The target here is the molybdopterin synthase sulfur carrier subunit from Araneoidea, possibly just one domain of it. It is a small protein whose C-terminal Gly-Gly tail carries the sulfur used to make molybdopterin.

Target sequence: MQEDKVCVKLLFFAKAREVMGKHEMDVLFSPGPYDSKTLRHKVLNSCKDLMPIAESFILALNEEYTDNMTEFSLKDKDEIAVIPPLSGG

The site is a greasy patch with a charged rim. Target strands supply L11, F13, I58 and I83, and nearby loops add Y65, P84, P85 and L86. Around them sit the acids E63, E64 and E79 and one important base, R17.

The binder is a 67-residue helical minibinder.

Starting design: NRLRRIAEIIKEIGRLIRLITRSLKIVGDMVERGDSRRAIEFFYGVSQALINDLIEAIEELIRVINQ

Structure prediction before any mutation:
Amino acid sequence: MQEDKVCVKLLFFAKAREVMGKHEMDVLFSPGPYDSKTLRHKVLNSCKDLMPIAESFILALNEEYTDNMTEFSLKDKDEIAVIPPLSGG
Amino acid sequence: NRLRRIAEIIKEIGRLIRLITRSLKIVGDMVERGDSRRAIEFFYGVSQALINDLIEAIEELIRVINQ
Repeated sequence: MQEDKVCVKLLFFAKAREVMGKHEMDVLFSPGPYDSKTLRHKVLNSCKDLMPIAESFILALNEEYTDNMTEFSLKDKDEIAVIPPLSGG
Repeated sequence: NRLRRIAEIIKEIGRLIRLITRSLKIVGDMVERGDSRRAIEFFYGVSQALINDLIEAIEELIRVINQ
């Protein structure tokens, strides 16, 4: 039995773009539900090259930062921005 | 082709502008609740990372236009 999945676009900024070697990629994710922590784990499982910055990046869904979101779902053509901060602390 | 490359860079610039604007709202909200240390950290971390990307995208756009 196939799971229902949605095609979303990961967008890589700053250090994430450098470690991934690309600006964007399409991925198939389950629609959810997620919070920012579970979405981060999903992104890391799909993008192992992000592991060196795994604890530092934040995510925005359709240009809304997920830190303000308590529970959300994904739909086809959603965009997930991967944004690692510059400062280490 | 060159026109397609220009359009792609403009799309990236648009995404960056919207992400920067939203990050500055978060900074402003932190200032309003008295959390100036976190506001400064968020600005110089997240907002600045995106601003640096925007500068690079604009410079690339200028290079492509001048080819």

Two of its helices face the target. On helix 1, binder L16 and L19 cover target F13, R15 and R18 pair with target acids, and R22, S23 and I26 line up along target Y65. On helix 2, binder F42, V46 and L50 meet the greasy patch, the backbone of G45 hydrogen-bonds to the backbone of target L86, and D53 and E56 form salt bridges with target R17. Structures and binding effects alike are computed from models, and nothing here has been tested at the bench.

The first variant is E32->K, on helix 1, and it brings a predicted gain, so K32 is carried forward. Neither the old glutamate nor the new lysine has a steady contact with the target. The swap reverses a charge away from the interface, and the contacts don't explain why it helps.

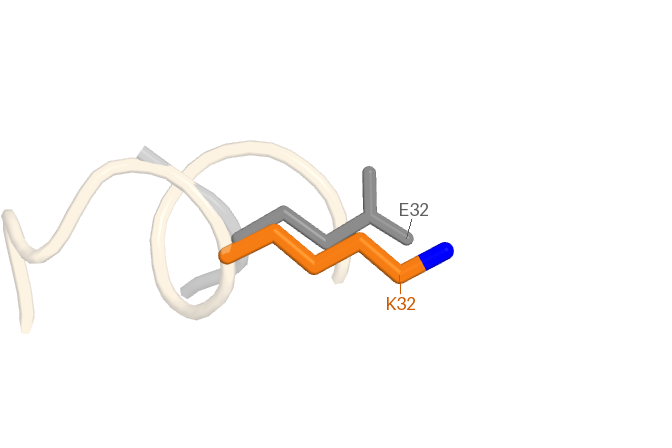
Binder E32->K, with the old side chain in gray and the new one in orange; no target residue is close enough to be drawn. Each close-up shows one of several predicted models, with close polar atoms joined by dashes; the description keeps to bonds found in a majority of the models.

Next comes G45->A on helix 2, a large predicted loss; G45 stays. The backbone hydrogen bond to target L86 survives, and A45 even touches target P85, but neighboring V46 loses its own contact with P85. Perhaps even a small side chain is too much at this close backbone contact.

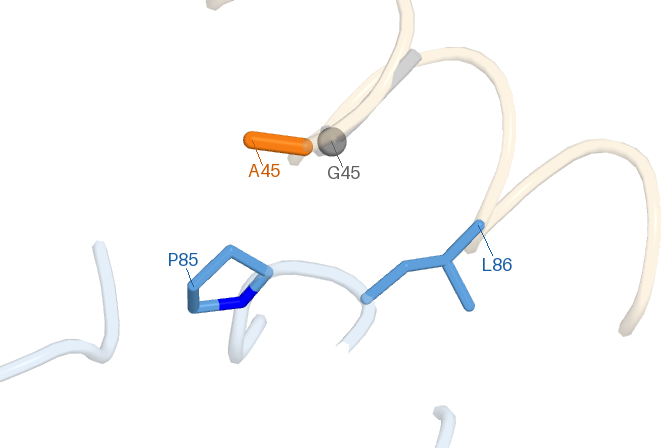
Binder G45->A beside target P85 and L86.

A double variant, G45->R plus V46->Q, gives a large predicted loss, and neither replacement is kept. R45 keeps the backbone bond to target L86 and adds contact with P85, while Q46 still reaches target I58 and P85, as V46 did. The contact list looks intact, so it doesn't explain the result. One plausible cost is putting a polar side chain against a greasy surface, but the pair can't say which replacement matters.

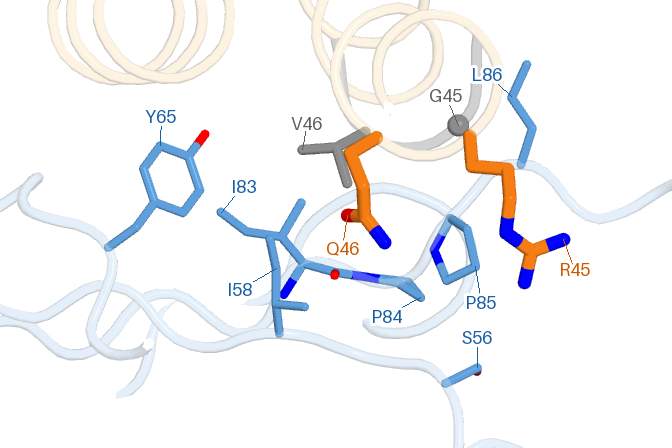
Binder G45->R and V46->Q, with target S56, I58, Y65, I83, P84, P85 and L86.

G45->R alone is also a large predicted loss, so the running best is unchanged. This isolates the arginine: it is harmful without any help from position 46. Again the bond to target L86 holds and P85 is touched, and again V46 loses P85. As with alanine, the likely problem is having a side chain there at all.

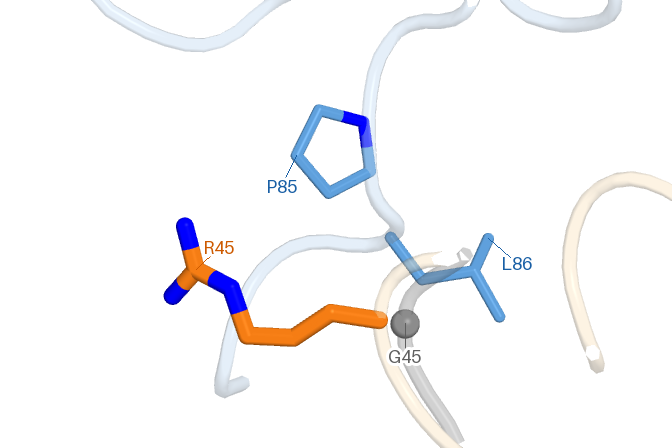
Binder G45->R alone, beside target P85 and L86.

With E12->Y, on helix 1, there is a predicted loss, and E12 remains. The glutamate hydrogen-bonds to target H23. The tyrosine lies against target F13 and H23 and hydrogen-bonds to R17, which looks like more contact, not less. The contacts don't explain the loss; they do show that a longer contact list is no guarantee of better predicted binding.

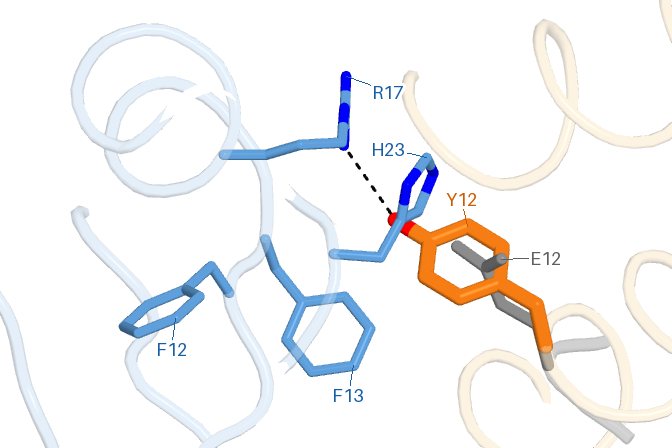
Binder E12->Y, with target F12, F13, R17 and H23.

Now A49->G plus L50->A, both on helix 2: a large predicted loss, not carried forward. In the running best, A49 touches target L86 and L50 fills in against F13 and I83. The model no longer places the variant reliably, so its new contacts can't be read. Both replacements remove greasy bulk from a greasy site, which probably hurts, though their shares can't be separated.

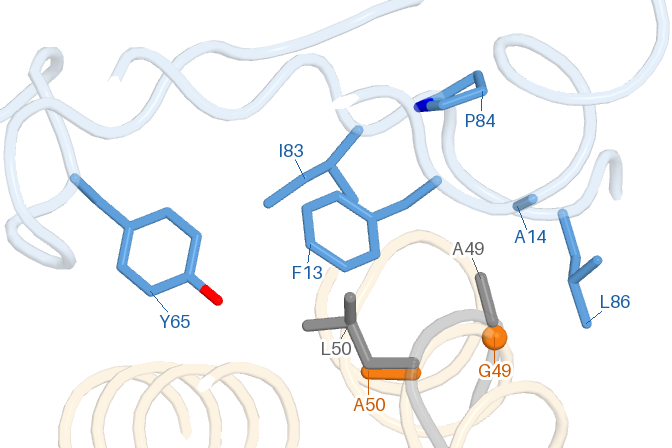
Binder A49->G and L50->A, laid onto the earlier design's pose, with target F13, A14, Y65, I83, P84 and L86.

R15->K, on helix 1, keeps the positive charge yet still gives a predicted loss, so R15 stays. Both side chains form a salt bridge with target E79, but only the arginine also lies against target L11. The hydrogen bond from binder E12 to target H23 disappears too. Losing the L11 contact is a reasonable suspect: charge alone doesn't seem to be enough here.

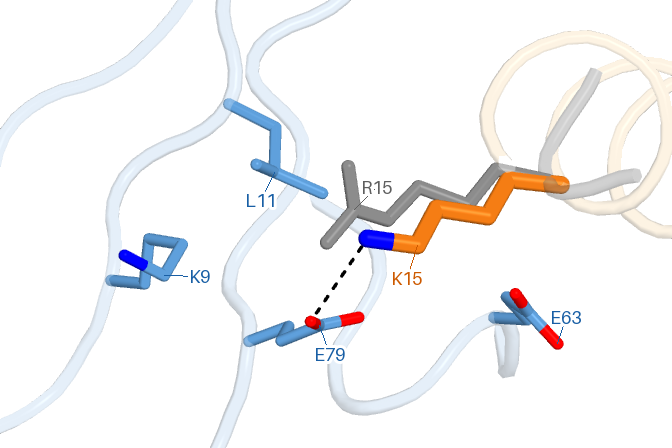
Binder R15->K, with target K9, L11, E63 and E79.

The same exchange further along helix 1, R22->K, leaves predicted binding essentially unchanged, and the running best keeps its arginine. R22 rests on target Y65. K22 does too, and adds a salt bridge with target E64 and a side-chain hydrogen bond to the backbone of E63. Either positive side chain seems to suit this acidic edge.

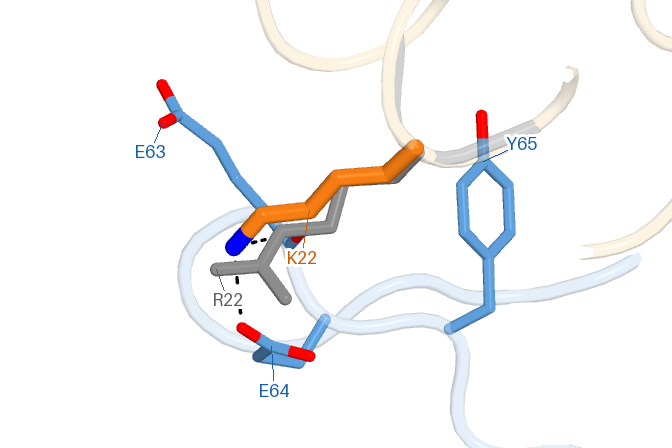
Binder R22->K, with target E63, E64 and Y65.

Then a triple variant, I26->L plus D29->E plus R38->E, gives a predicted gain, and all three replacements are carried forward. L26 sits on target Y65 just as I26 did, while positions 29 and 38 have no steady target contact before or after. Elsewhere, R22 picks up target E63 and F42 picks up S56 and F57, while E12 loses its bond to H23. The wider reach of F42 may help, but no single replacement can be credited.

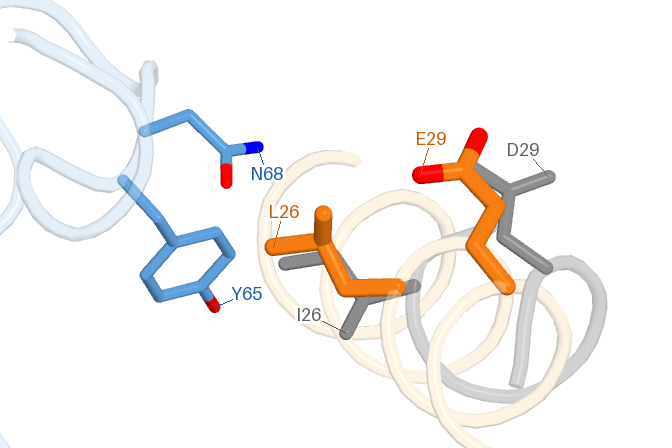
Binder I26->L and D29->E, near target Y65 and N68.

On helix 2, F43->I plus Q48->G is a large predicted loss, and both original residues stay. F43 reaches target I58, Y65 and D67; I43 has no steady contact at all. G48 retains only a trace of Q48's contact with target L86, and neighboring F42 lets go of S56, F57 and P85. The smaller side chains probably leave the surface poorly covered, though the two effects are not separated.

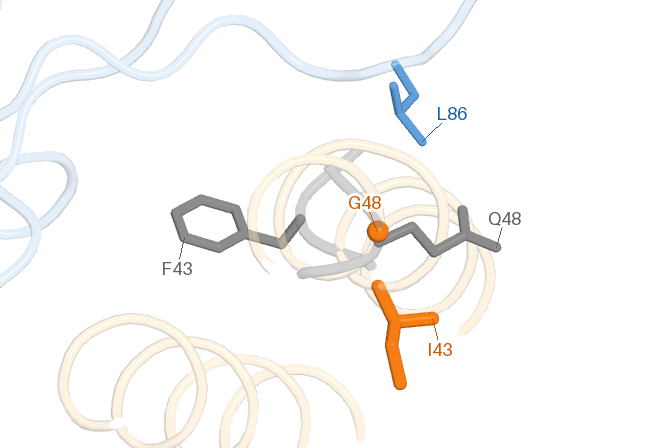
Binder F43->I and Q48->G, with the old binder laid onto the new pose and target L86 drawn.

L19->E, a single replacement in the middle of helix 1, is a large predicted loss; L19 stays. The leucine nestles against target F13, E63 and I83, and its backbone hydrogen-bonds to Y65. With glutamate the pose is no longer dependable. The natural inference is that a negative charge is unwelcome against greasy F13 and I83 and beside acidic E63.

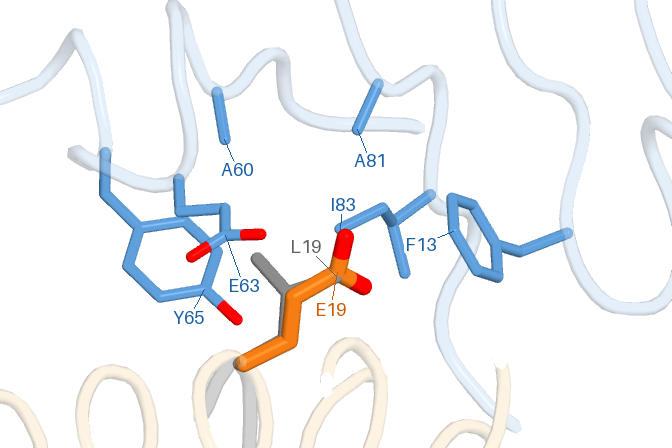
Binder L19->E, laid onto the earlier design's pose, with target F13, A60, E63, Y65, A81 and I83.

Combining E12->S, L26->M and V46->W produces a large predicted loss, and none of the three is kept. S12 drops a marginal contact with target F13, and M26 stays on Y65. W46 keeps V46's contacts with I58, I83 and P85, then adds P84 and hydrogen bonds to the backbone of S56 and I83. Meanwhile F42 loses S56, F57 and I58. The bulky tryptophan may be crowding F42 out, but the combination leaves that unproven.

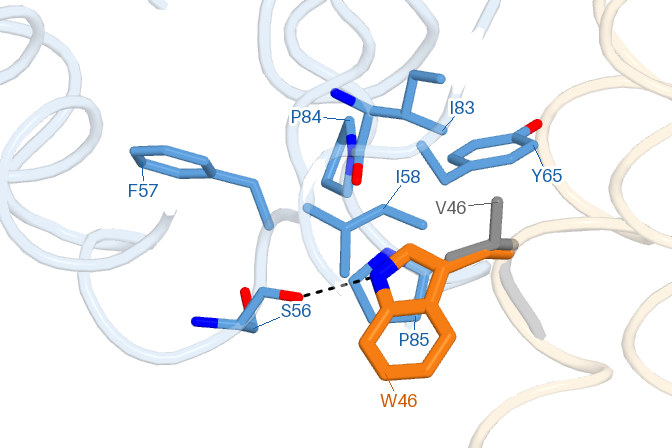
Binder V46->W, with target S56, F57, I58, Y65, I83, P84 and P85.

Another triple, L19->H plus F42->Y plus A49->F, is likewise a large predicted loss, with nothing carried forward. L19 and F42 both cover greasy target residues, and A49 touches P85 and L86; the variant's own pose is too uncertain to give new contacts. Histidine and tyrosine bring polarity to greasy spots and phenylalanine brings bulk to a tight one, so any of them could be at fault.

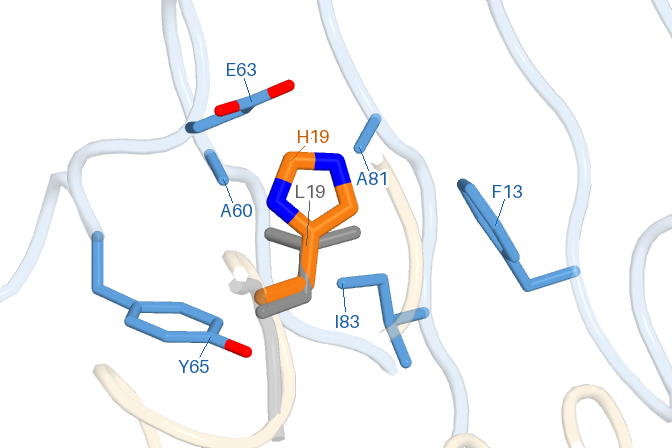
Binder L19->H, laid onto the earlier design's pose, with target F13, A60, E63, Y65, A81 and I83.

F42->E plus G45->Y gives a predicted loss, so F42 and G45 stay. E42 keeps only target I58 of the four residues F42 touched, and its negative charge lies near that of target D67. Y45 gains contact with P85 and L86 and keeps the backbone bond. Replacing a greasy aromatic with an acid is the likelier harm, but Y45 may contribute.

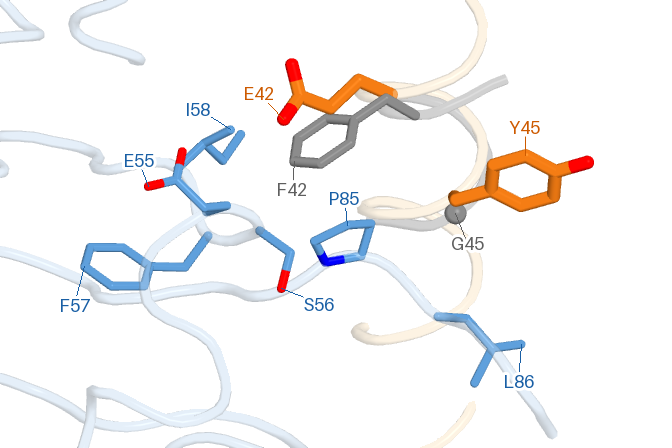
Binder F42->E and G45->Y, with target E55, S56, F57, I58, P85 and L86.

The pair F43->M plus A49->S, on helix 2, yields a predicted gain, and both replacements join the running best. M43 keeps target I58 and Y65 but gives up D67. S49 still touches P85 and L86, and its side chain adds a hydrogen bond to the backbone of P84. F42 loses I58. That new bond, from a side chain hardly larger than alanine, may be what helps, though M43 could share the credit.

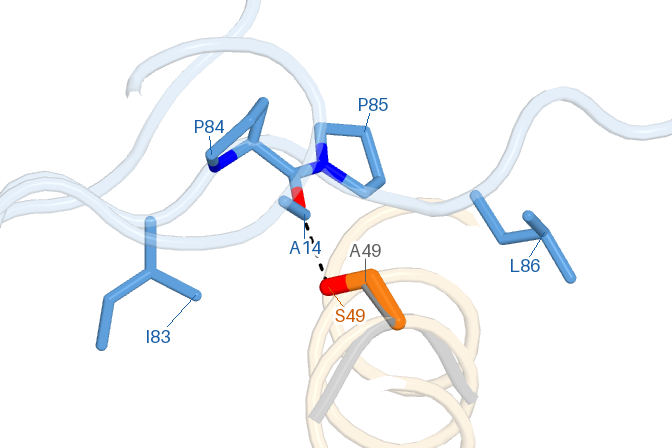
Binder A49->S, with target A14, I83, P84, P85 and L86.

R22->E plus E56->N is a large predicted loss, and neither is kept. R22 forms a salt bridge with target E63 and bonds to its backbone, and E56 forms a salt bridge with R17. The variant's pose can't be trusted in detail, but E22 would put a negative charge among target acids, and N56 has no charge to offer R17. Either could cost binding.

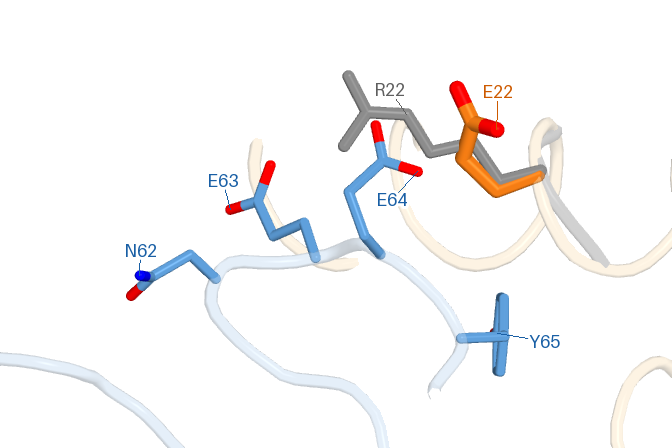
Binder R22->E, laid onto the earlier design's pose, with target N62, E63, E64 and Y65.

The overall best is therefore the running best after F43->M plus A49->S. It also carries E32->K, I26->L, D29->E and R38->E, and its predicted gain over the starting design is large.

Final design: NRLRRIAEIIKEIGRLIRLITRSLKLVGEMVKRGDSREAIEFMYGVSQSLINDLIEAIEELIRVINQ

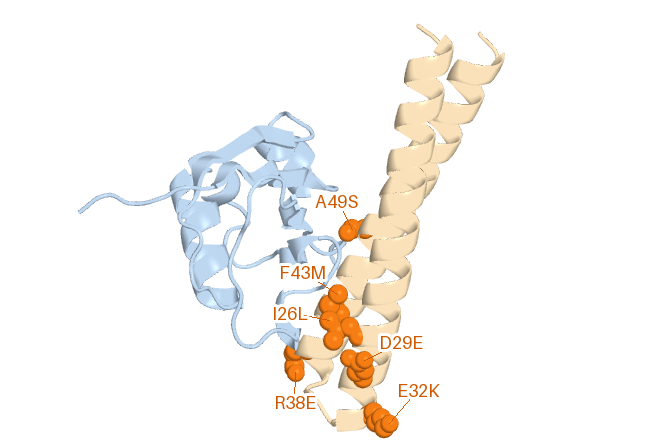
The whole final complex, with the target in pale blue, the binder in pale orange, and the side chains that differ from the start as orange spheres.

What does this target want from a binder? The predictions favor a greasy center, above all a leucine at binder position 19 against target F13 and I83; glutamate there is costly on its own. They also favor keeping F42, V46 and L50 greasy, though those positions were only changed alongside others. At 43, methionine sits in a better design and isoleucine in a worse one, both in pairs.

Keep glycine at 45, where the backbone meets target L86: alanine and arginine each fail alone, and tyrosine fails in a pair. At 49, stay small but not bare: serine appears in a gain, glycine and phenylalanine in losses, always with other replacements.

Around the rim, match charges. Position 15 favors arginine over lysine, facing target E79 and L11. Position 22 accepts either, facing E63 and E64, while an acid there looks risky. Keeping D53 and E56 opposite target R17 makes sense, although D53 was never varied and E56 only in a pair. Finally, don't chase contact counts: several losing variants gained contacts, and E32->K helped without touching the target.